Q: A tryptophan on one strand of an alpha/beta hydrolase from Atopomonas stands out in the site this nanobody is modelled against. How does the binder meet it?

Target: MSVFNTSPLVIEPATTANACLIWLHGLGADRFDFEPLLRSLQLPTTIALRCVLPQAPERAVTINGGWVMPAWYDIVSVSPEREVAQADVAECAVYIQQLIDEQIASGIAPSRIVLAGFSQGGALALHCAYRTLQQPLAGVIGLSTYLLNSGEPANATNLAQTPLLYLHGQRDDVVPFSLGQHACAALSKLGVSLTAYQHAGYHEVPASCLGLIQTWLNERLP

Starting nanobody: QVQLQESGGGLVQPGGSLRLSCAASGSTSSIRYMGWYRQAPGKQRELVAAISSDGTTEYADSVKGRFTISRDNAKNTVYLQMNSLKPEDTAVYYCTAFAGGSLFPYWGQGTQVTVSS

Predicted structure:
């Protein structure tokens, strides 16, 4: 039995879906966390967007004294460097590929699939998009996030063909803004086409980011 | 942000009971988990009990059957009923809360529980 034992929340468009957004929540949250934000997206009628919000499995979280909560991967330490359970990341990468394969089987081309994530979910999204996924996507959205230290080699085709939208609060007291700057610099050096925005807030996705996401999705999903 | 205020600690004889309370204030709408950790002198901080906003509970093996965690969501308050107290329960007890999407929990100042004859 898979540790991914809770079905994703699925938000269907009014007409037959022709695009898909997969959105990964942060540590200790659930599949409903970003539901209101995603329901408020206003897109052209040419984009019939299905939103898929999967649920992270329950895991004991080492840096929090073993507290069991929804977590994509265990966080082993944050000092001197952020260390995560690589086996958990690999397990999630297989699951994310499976979710994408399901959308492709339903008739949605990879070029019309976007993978997104907030915080821990963002780090997983970036990891999958640029290292583990079998194909490039329409794009990836990283929100208040960082790059994982992974043994997985980067995928040159995915780097070249999957654009990034990156959003981060300047005053983020959970994932320092400098980690986002590092992530963007590293991915740009590897050839990723990226658009980065910063906001004045903290560890959050403020309402002002909604318009940025909508504009970017319109550009990625013609 | 979130502020946590504990109360209810003190000195108690073995076999006795105490009830700890912790009230959360500030930006509490994102709090999904509340709980209690404890730290005895010379030992690492350990989880005692946690409760989610939907009422699901978790307990350390050492306290199962003796401690009960409960939560009043309307008051943003968590309680720890500690029965059949033992000298090894002596510790500073910290209230904790975790906001969804965060990295670390918020912590209270701690309250001393001493179980001694």
């Amino acid at each position: 039995m898979s540790v991914f034992n809770t079905s994703p929340l699925v938000i269907e468009p009014a007409t037959t879906a022709n695009a898909c957004l997969i959105w990964l929540h942060g540590l200790g949250a659930d599949r409903f966390d970003f539901e209101p934000l995603l329901r408020s997206l206003q897109l052209p009628t040419t984009i019939a967007l299905r939103c898929v919000l999967p649920q992270a499995p329950e895991r004991a979280v080492t840096i929090n004294g073993g507290w069991v909560m929804p977590a994509w991967y265990d966080i082993v330490s944050v000092s001197p460097e952020r260390e995560v359970a690589q086996a958990d990341v690999a397990e999630c990468a297989v699951y994310i590929q499976q979710l994408i394969d399901e959308q492709i089987a339903s008739g949605i081309a990879p070029s019309r699939i976007v993978l997104a994530g907030f915080s821990q979910g963002g780090a997983l999204a970036l990891h999958c998009a640029y290292r583990t996924l079998q194909q490039p996507l329409a794009g990836v959205i990283g929100l208040s996030t960082y790059l994982l230290n992974s043994g997985e080699p980067a995928n040159a085709t995915n780097l070249a063909q999957t654009p990034l939208l990156y959003l981060h609060g300047q005053r983020d007291d959970v994932v320092p803004f400098s980690l986002g700057q590092h992530a963007c610099a590293a991915l740009s050096k590897l050839g990723v086409s990226l658009t980065a925005y910063q906001h004045a807030g903290y560890h959050e996705v403020p309402a002002s980011c909604l318009g940025l996401i909508q504009t970017w999705l319109n550009e990625r999903l013609p | 942000q979130v502020q946590l205020q504990e109360s209810g600690g003190g000195l108690v004889q073995p076999g006795g009971s105490l009830r700890l309370s912790c009230a959360a204030s500030g930006s509490t709408s994102s709090i999904r988990y509340m709980g209690w950790y404890r730290q005895a002198p010379g030992k690492q901080r350990e989880l005692v009990a946690a409760i989610s906003s939907d009422g699901t509970t978790e307990y350390a093996d050492s306290v199962k059957g003796r401690f009960t965690i409960s939560r009043d969501n309307a008051k943003n308050t968590v309680y720890l009923q500690m029965n059949s107290l033992k000298p090894e329960d002596t510790a500073v007890y910290y209230c904790t809360a975790f906001a969804g999407g965060s990295l670390f929990p918020y912590w209270g100042q701690g309250t001393q529980v001493t179980v001694s004859s």

A: The structures and effects described here all come from computed predictions, not measurements. Numbering runs sequentially along each chain, with no antibody scheme. That tryptophan, target W67, is surrounded by binder Y33, Y37, A50, T96, F98 and P105. CDR3 also reaches the target loops carrying L27, I63 and H203.

Q: The first round pairs Y33→R in CDR1 with E58→Q in CDR2. Binder Y33 rests against target G28, W67, M69 and P70, while binder E58 only grazes W67 and V68. In which direction do these replacements push binding?

A: Sharply upward, by prediction, and this becomes the current lead. R33 still lies against W67, M69 and P70, and adds a hydrogen bond to the G28 backbone and a salt bridge with the target's own E58. Binder Q58 contacts W67 and V68 and hydrogen-bonds to the backbone of G66 and V68. Binder L47 also meets W67, while Q1 loses a hydrogen bond to target D173. Better polar pairing around the tryptophan probably helps, but neither replacement can be credited alone.

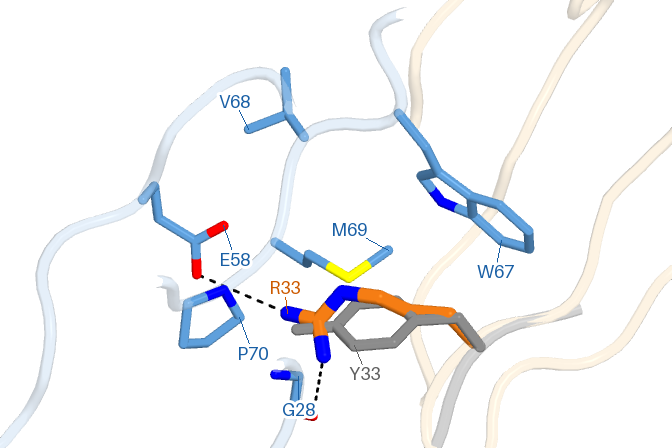
Y33→R near target G28, E58, W67, V68, M69 and P70, with the old side chain gray, the new one orange and target residues blue. Each close-up shows one of several predicted models, with close polar atoms joined by dashes; the text goes by what most predictions agree on, which may be fewer bonds.

Q: T96 in CDR3 also leans on target W67. So if I introduce T96→S, does binding go down?

A: No, predicted binding goes up, and S96 joins the current lead. Serine still touches W67, while binder R32 loses a salt bridge with target D33. Dropping a methyl group may ease the fit, though the contacts don't explain the gain.

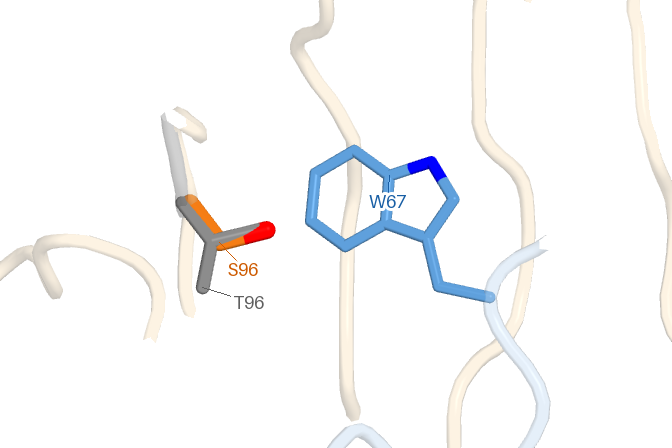
T96→S beside target W67.

Q: In CDR3, F98 lies against target L27, G28, W67 and M69, and the G101 backbone hydrogen-bonds to L27, S119 and H203. Is a variant with F98→L and G101→D expected to keep, gain or lose binding?

A: It is likely to lose a great deal, so neither is kept. The binder shifts, leaving L98 against G28 alone and D101 just brushing target V174. Despite some new contacts elsewhere, binder R33 leaves W67 and M69, and Y37 loses its hydrogen bond to target N64. The missing ring, the added charge or both could be responsible.

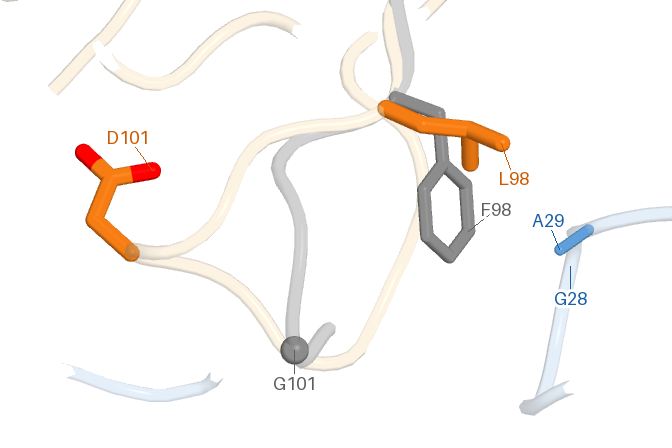
F98→L and G101→D near target G28 and A29, with the old binder laid onto the new pose.

Q: G100 in CDR3 only skims target L27, G28 and A29. Could G100→Y give the binder a tighter hold?

A: No, the predicted hold is much looser, and glycine stays. The variant cannot be placed reliably on the target. The loop may lack room for a ring, or need glycine's flexibility.

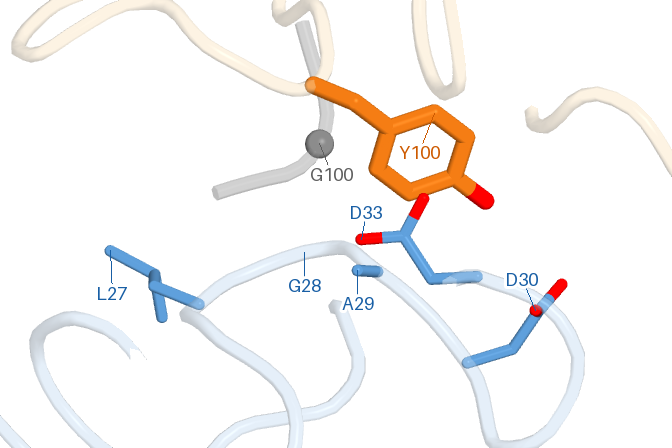
G100→Y laid onto the earlier pose, near target L27, G28, A29, D30 and D33.

Q: F104 in CDR3 sits against target I63 and V78. Does the binder bind better with F104→G?

A: No, it is predicted to bind far worse, so the current lead stands. No dependable arrangement emerges. Removing the ring presumably uncovers a hydrophobic patch and loosens the loop.

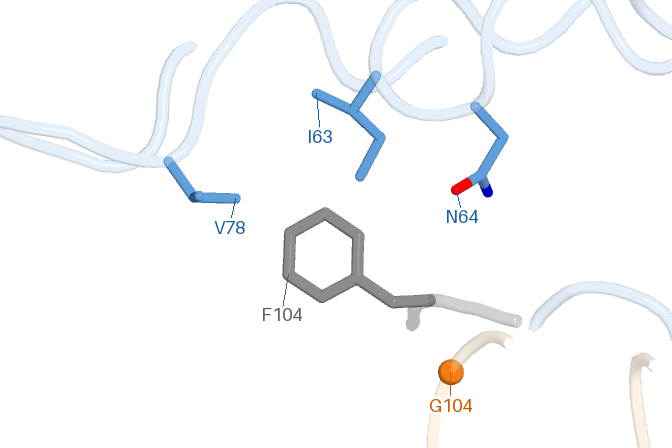
F104→G laid onto the earlier pose, near target I63, N64 and V78.

Q: A50 in CDR2 touches target W67. Is A50→M bad news for binding?

A: Yes, very bad news in the prediction, and it is dropped. The modelled complex is too uncertain to read contacts from, but methionine is probably too long for the space beside W67.

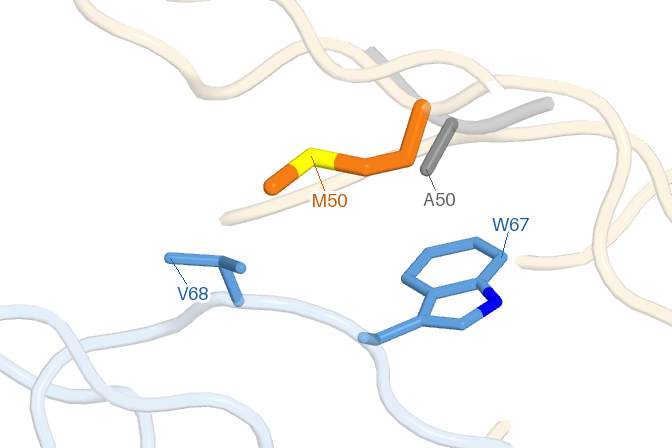
A50→M beside target W67 and V68.

Q: Binder G101 uses its backbone to bond with target L27, S119 and H203. In which direction does G101→N push binding?

A: Steeply downward, as modelled, so G101 remains. The binder finds no convincing position. A side chain here may keep the backbone from approaching its partners.

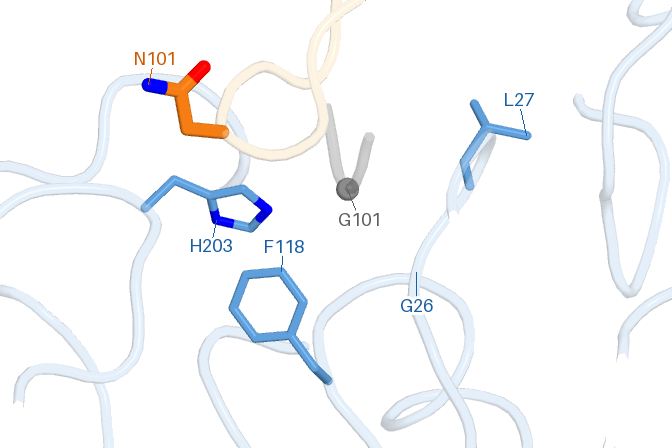
G101→N laid onto the earlier pose, near target G26, L27, F118 and H203.

Q: So if I introduce the longer amide, G101→Q, among those same backbone bonds, does binding go down?

A: Yes, computed binding drops heavily, again without a trustworthy placement, and the current lead is unchanged. Both amides fare badly, which suggests a need for glycine's small size or the backbone angles it allows.

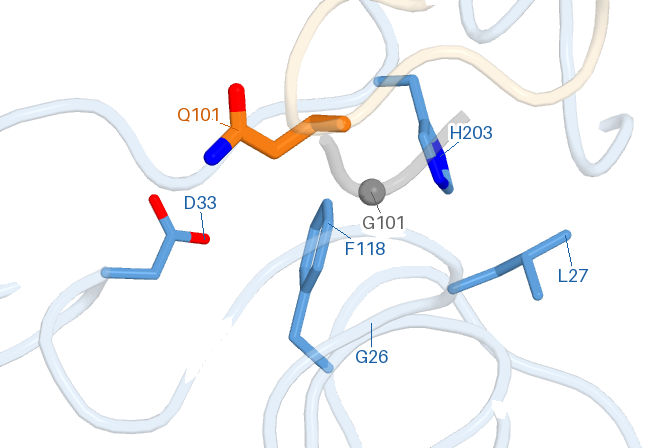
G101→Q laid onto the earlier pose, near target G26, L27, D33, F118 and H203.

Q: A50→S adds a hydroxyl where the binder's alanine meets target W67. Should this variant keep, gain or lose binding?

A: It is likely to lose binding by a wide margin, and is set aside. Yet serine keeps the W67 contact and adds a hydrogen bond to it, and binder R32 regains its bridge to target D33. These contacts don't account for the loss. Perhaps the hydroxyl crowds the ring, or costs more to strip of water than its bond repays.

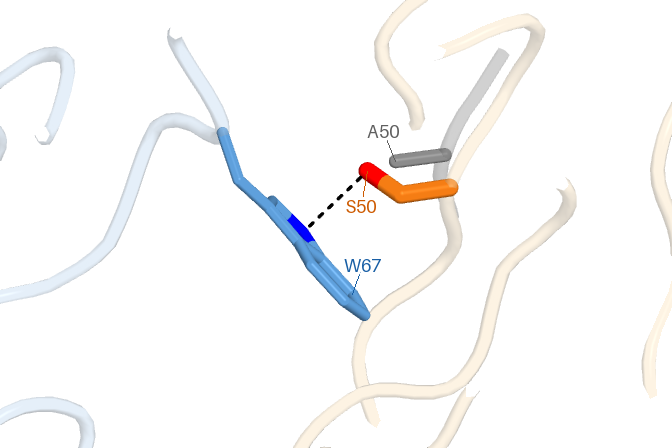
A50→S beside target W67.

Q: R32 in CDR1 forms a salt bridge with target D30. Could R32→H tighten the hold?

A: No, a far looser hold is expected, so arginine stays. Histidine makes only glancing contact with target G28. Shorter and mostly uncharged, it is probably a poor partner for the nearby aspartates.

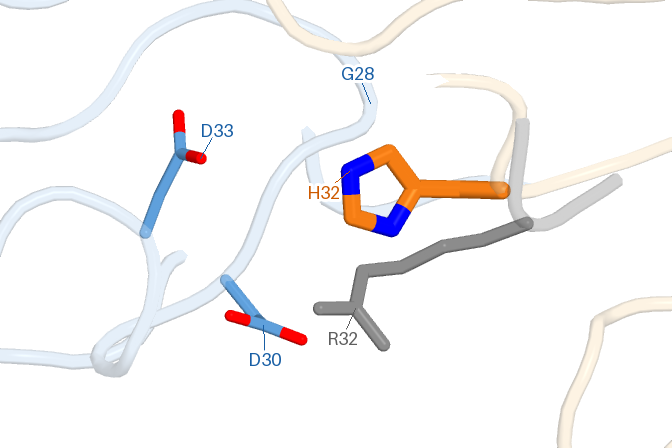
R32→H near target G28, D30 and D33.

Q: A97 in CDR3 hardly reaches target W67. Does the binder bind better with A97→L?

A: No, much worse by prediction, and alanine is retained. There is no reliable complex to inspect. Since alanine contributes so little contact, leucine may instead disturb the base of CDR3.

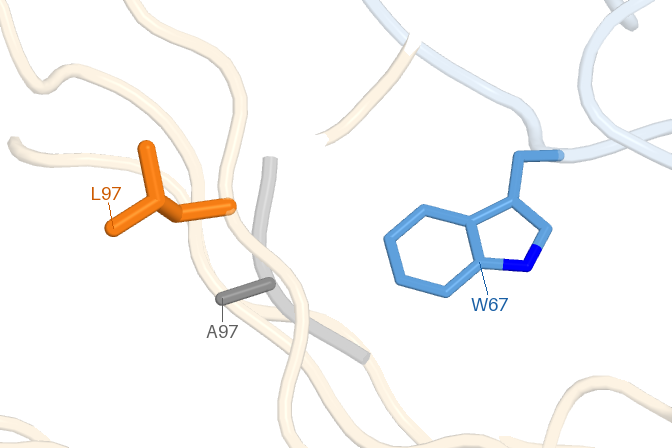
A97→L near target W67.

Q: This round combines F98→W and L103→T. Binder F98 contacts target L27, G28, W67 and M69, while L103 rests on I63 and V78 and bonds to N64 through its backbone. Is the pair bad news for binding?

A: Yes, predicted binding falls a long way, and neither is carried forward. The binder's position becomes uncertain. Tryptophan may overfill the phenylalanine's space, or threonine may cover the hydrophobic patch poorly; the round cannot separate the two.

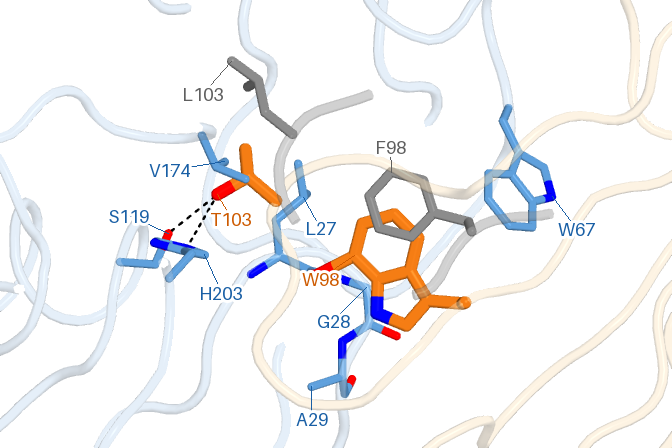
F98→W and L103→T, with target residues including L27, W67, V174 and H203.

Q: A50→G removes the binder methyl group that touches target W67. In which direction does that push binding?

A: Upward, in the prediction, and G50 enters the current lead. Glycine scarcely contacts W67, but binder R32 gains the salt bridge with target D33, and R33 gains a hydrogen bond to the V68 backbone. With methionine and serine both doing badly, the likely reading is that extra room here lets neighbouring residues settle around the tryptophan.

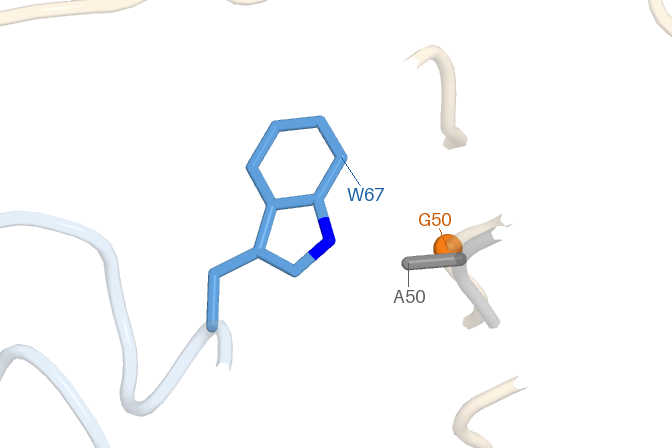
A50→G beside target W67.

Q: Binder F104 now rests on target I63. So if I introduce F104→V, does binding go down?

A: Yes, it is predicted to drop sharply, so F104 stays. Valine only brushes I63 and N64. Some contacts appear elsewhere, but binder R33 loses its links to target E58 and V68, and binder Q58 its bond to G66. Taken with the glycine result, this suggests the position needs reach as well as hydrophobicity.

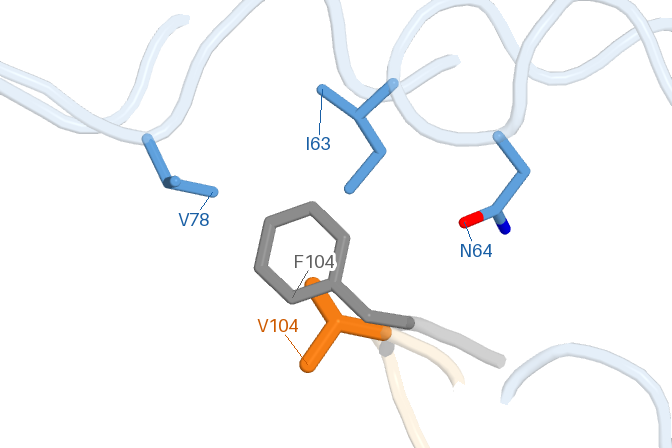
F104→V near target I63, N64 and V78.

Q: Binder F98 spans target L27, G28, W67 and M69, and P105 in CDR3 lies against W67. With F98→V and P105→T, is binding expected to be kept, gained or lost?

A: A large loss is likely, and both are discarded. No credible binding arrangement appears. Valine may be too short to span that surface, and losing proline may slacken the loop, but their shares are unknown.

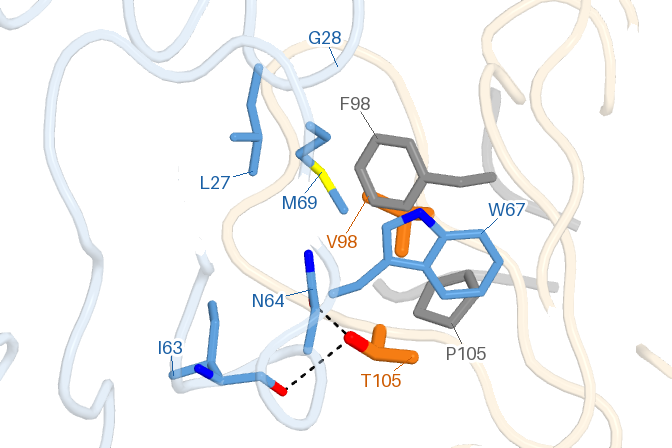
F98→V and P105→T near target L27, G28, I63, N64, W67 and M69.

Q: Which design comes out best overall?

A: The one carrying Y33→R, A50→G, E58→Q and T96→S. Its interface is confidently modelled, and its predicted binding is far better than the starting nanobody's.

Its sequence: QVQLQESGGGLVQPGGSLRLSCAASGSTSSIRRMGWYRQAPGKQRELVAGISSDGTTQYADSVKGRFTISRDNAKNTVYLQMNSLKPEDTAVYYCSAFAGGSLFPYWGQGTQVTVSS

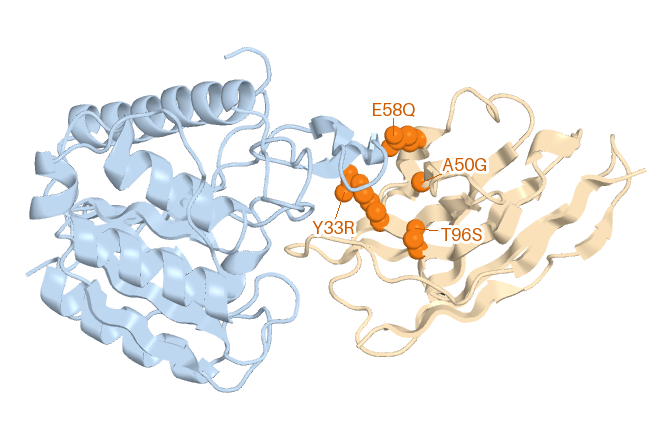
The whole final complex, with the target pale blue, the binder pale orange and the side chains that differ from the start as orange spheres.

Q: What does this target want from a binder?

A: The predictions favor enclosing target W67 without crowding it. Binder R33, Y37, L47, Q58, F98 and P105 line that enclosure, with small residues at 50 and 96: glycine and serine do best among those tried.

Around it, they favor arginine at binder 32 for target D30 or D33. They also favor the jointly introduced R33 and Q58, which between them reach target E58 and the backbone flanking W67.

In CDR3, they favor glycine at 100 and 101, with the latter's backbone bonding to target L27, S119 and H203, and a large hydrophobic F104 beside L103 on target I63. F98, L103 and P105 look worth keeping, though they are only ever replaced in pairs.

They disfavor side chains on those glycines, bulk at 50 or 97, a smaller residue at 104 and loss of the charge at 32. As serine at 50 shows, an extra hydrogen bond does not guarantee better predicted binding.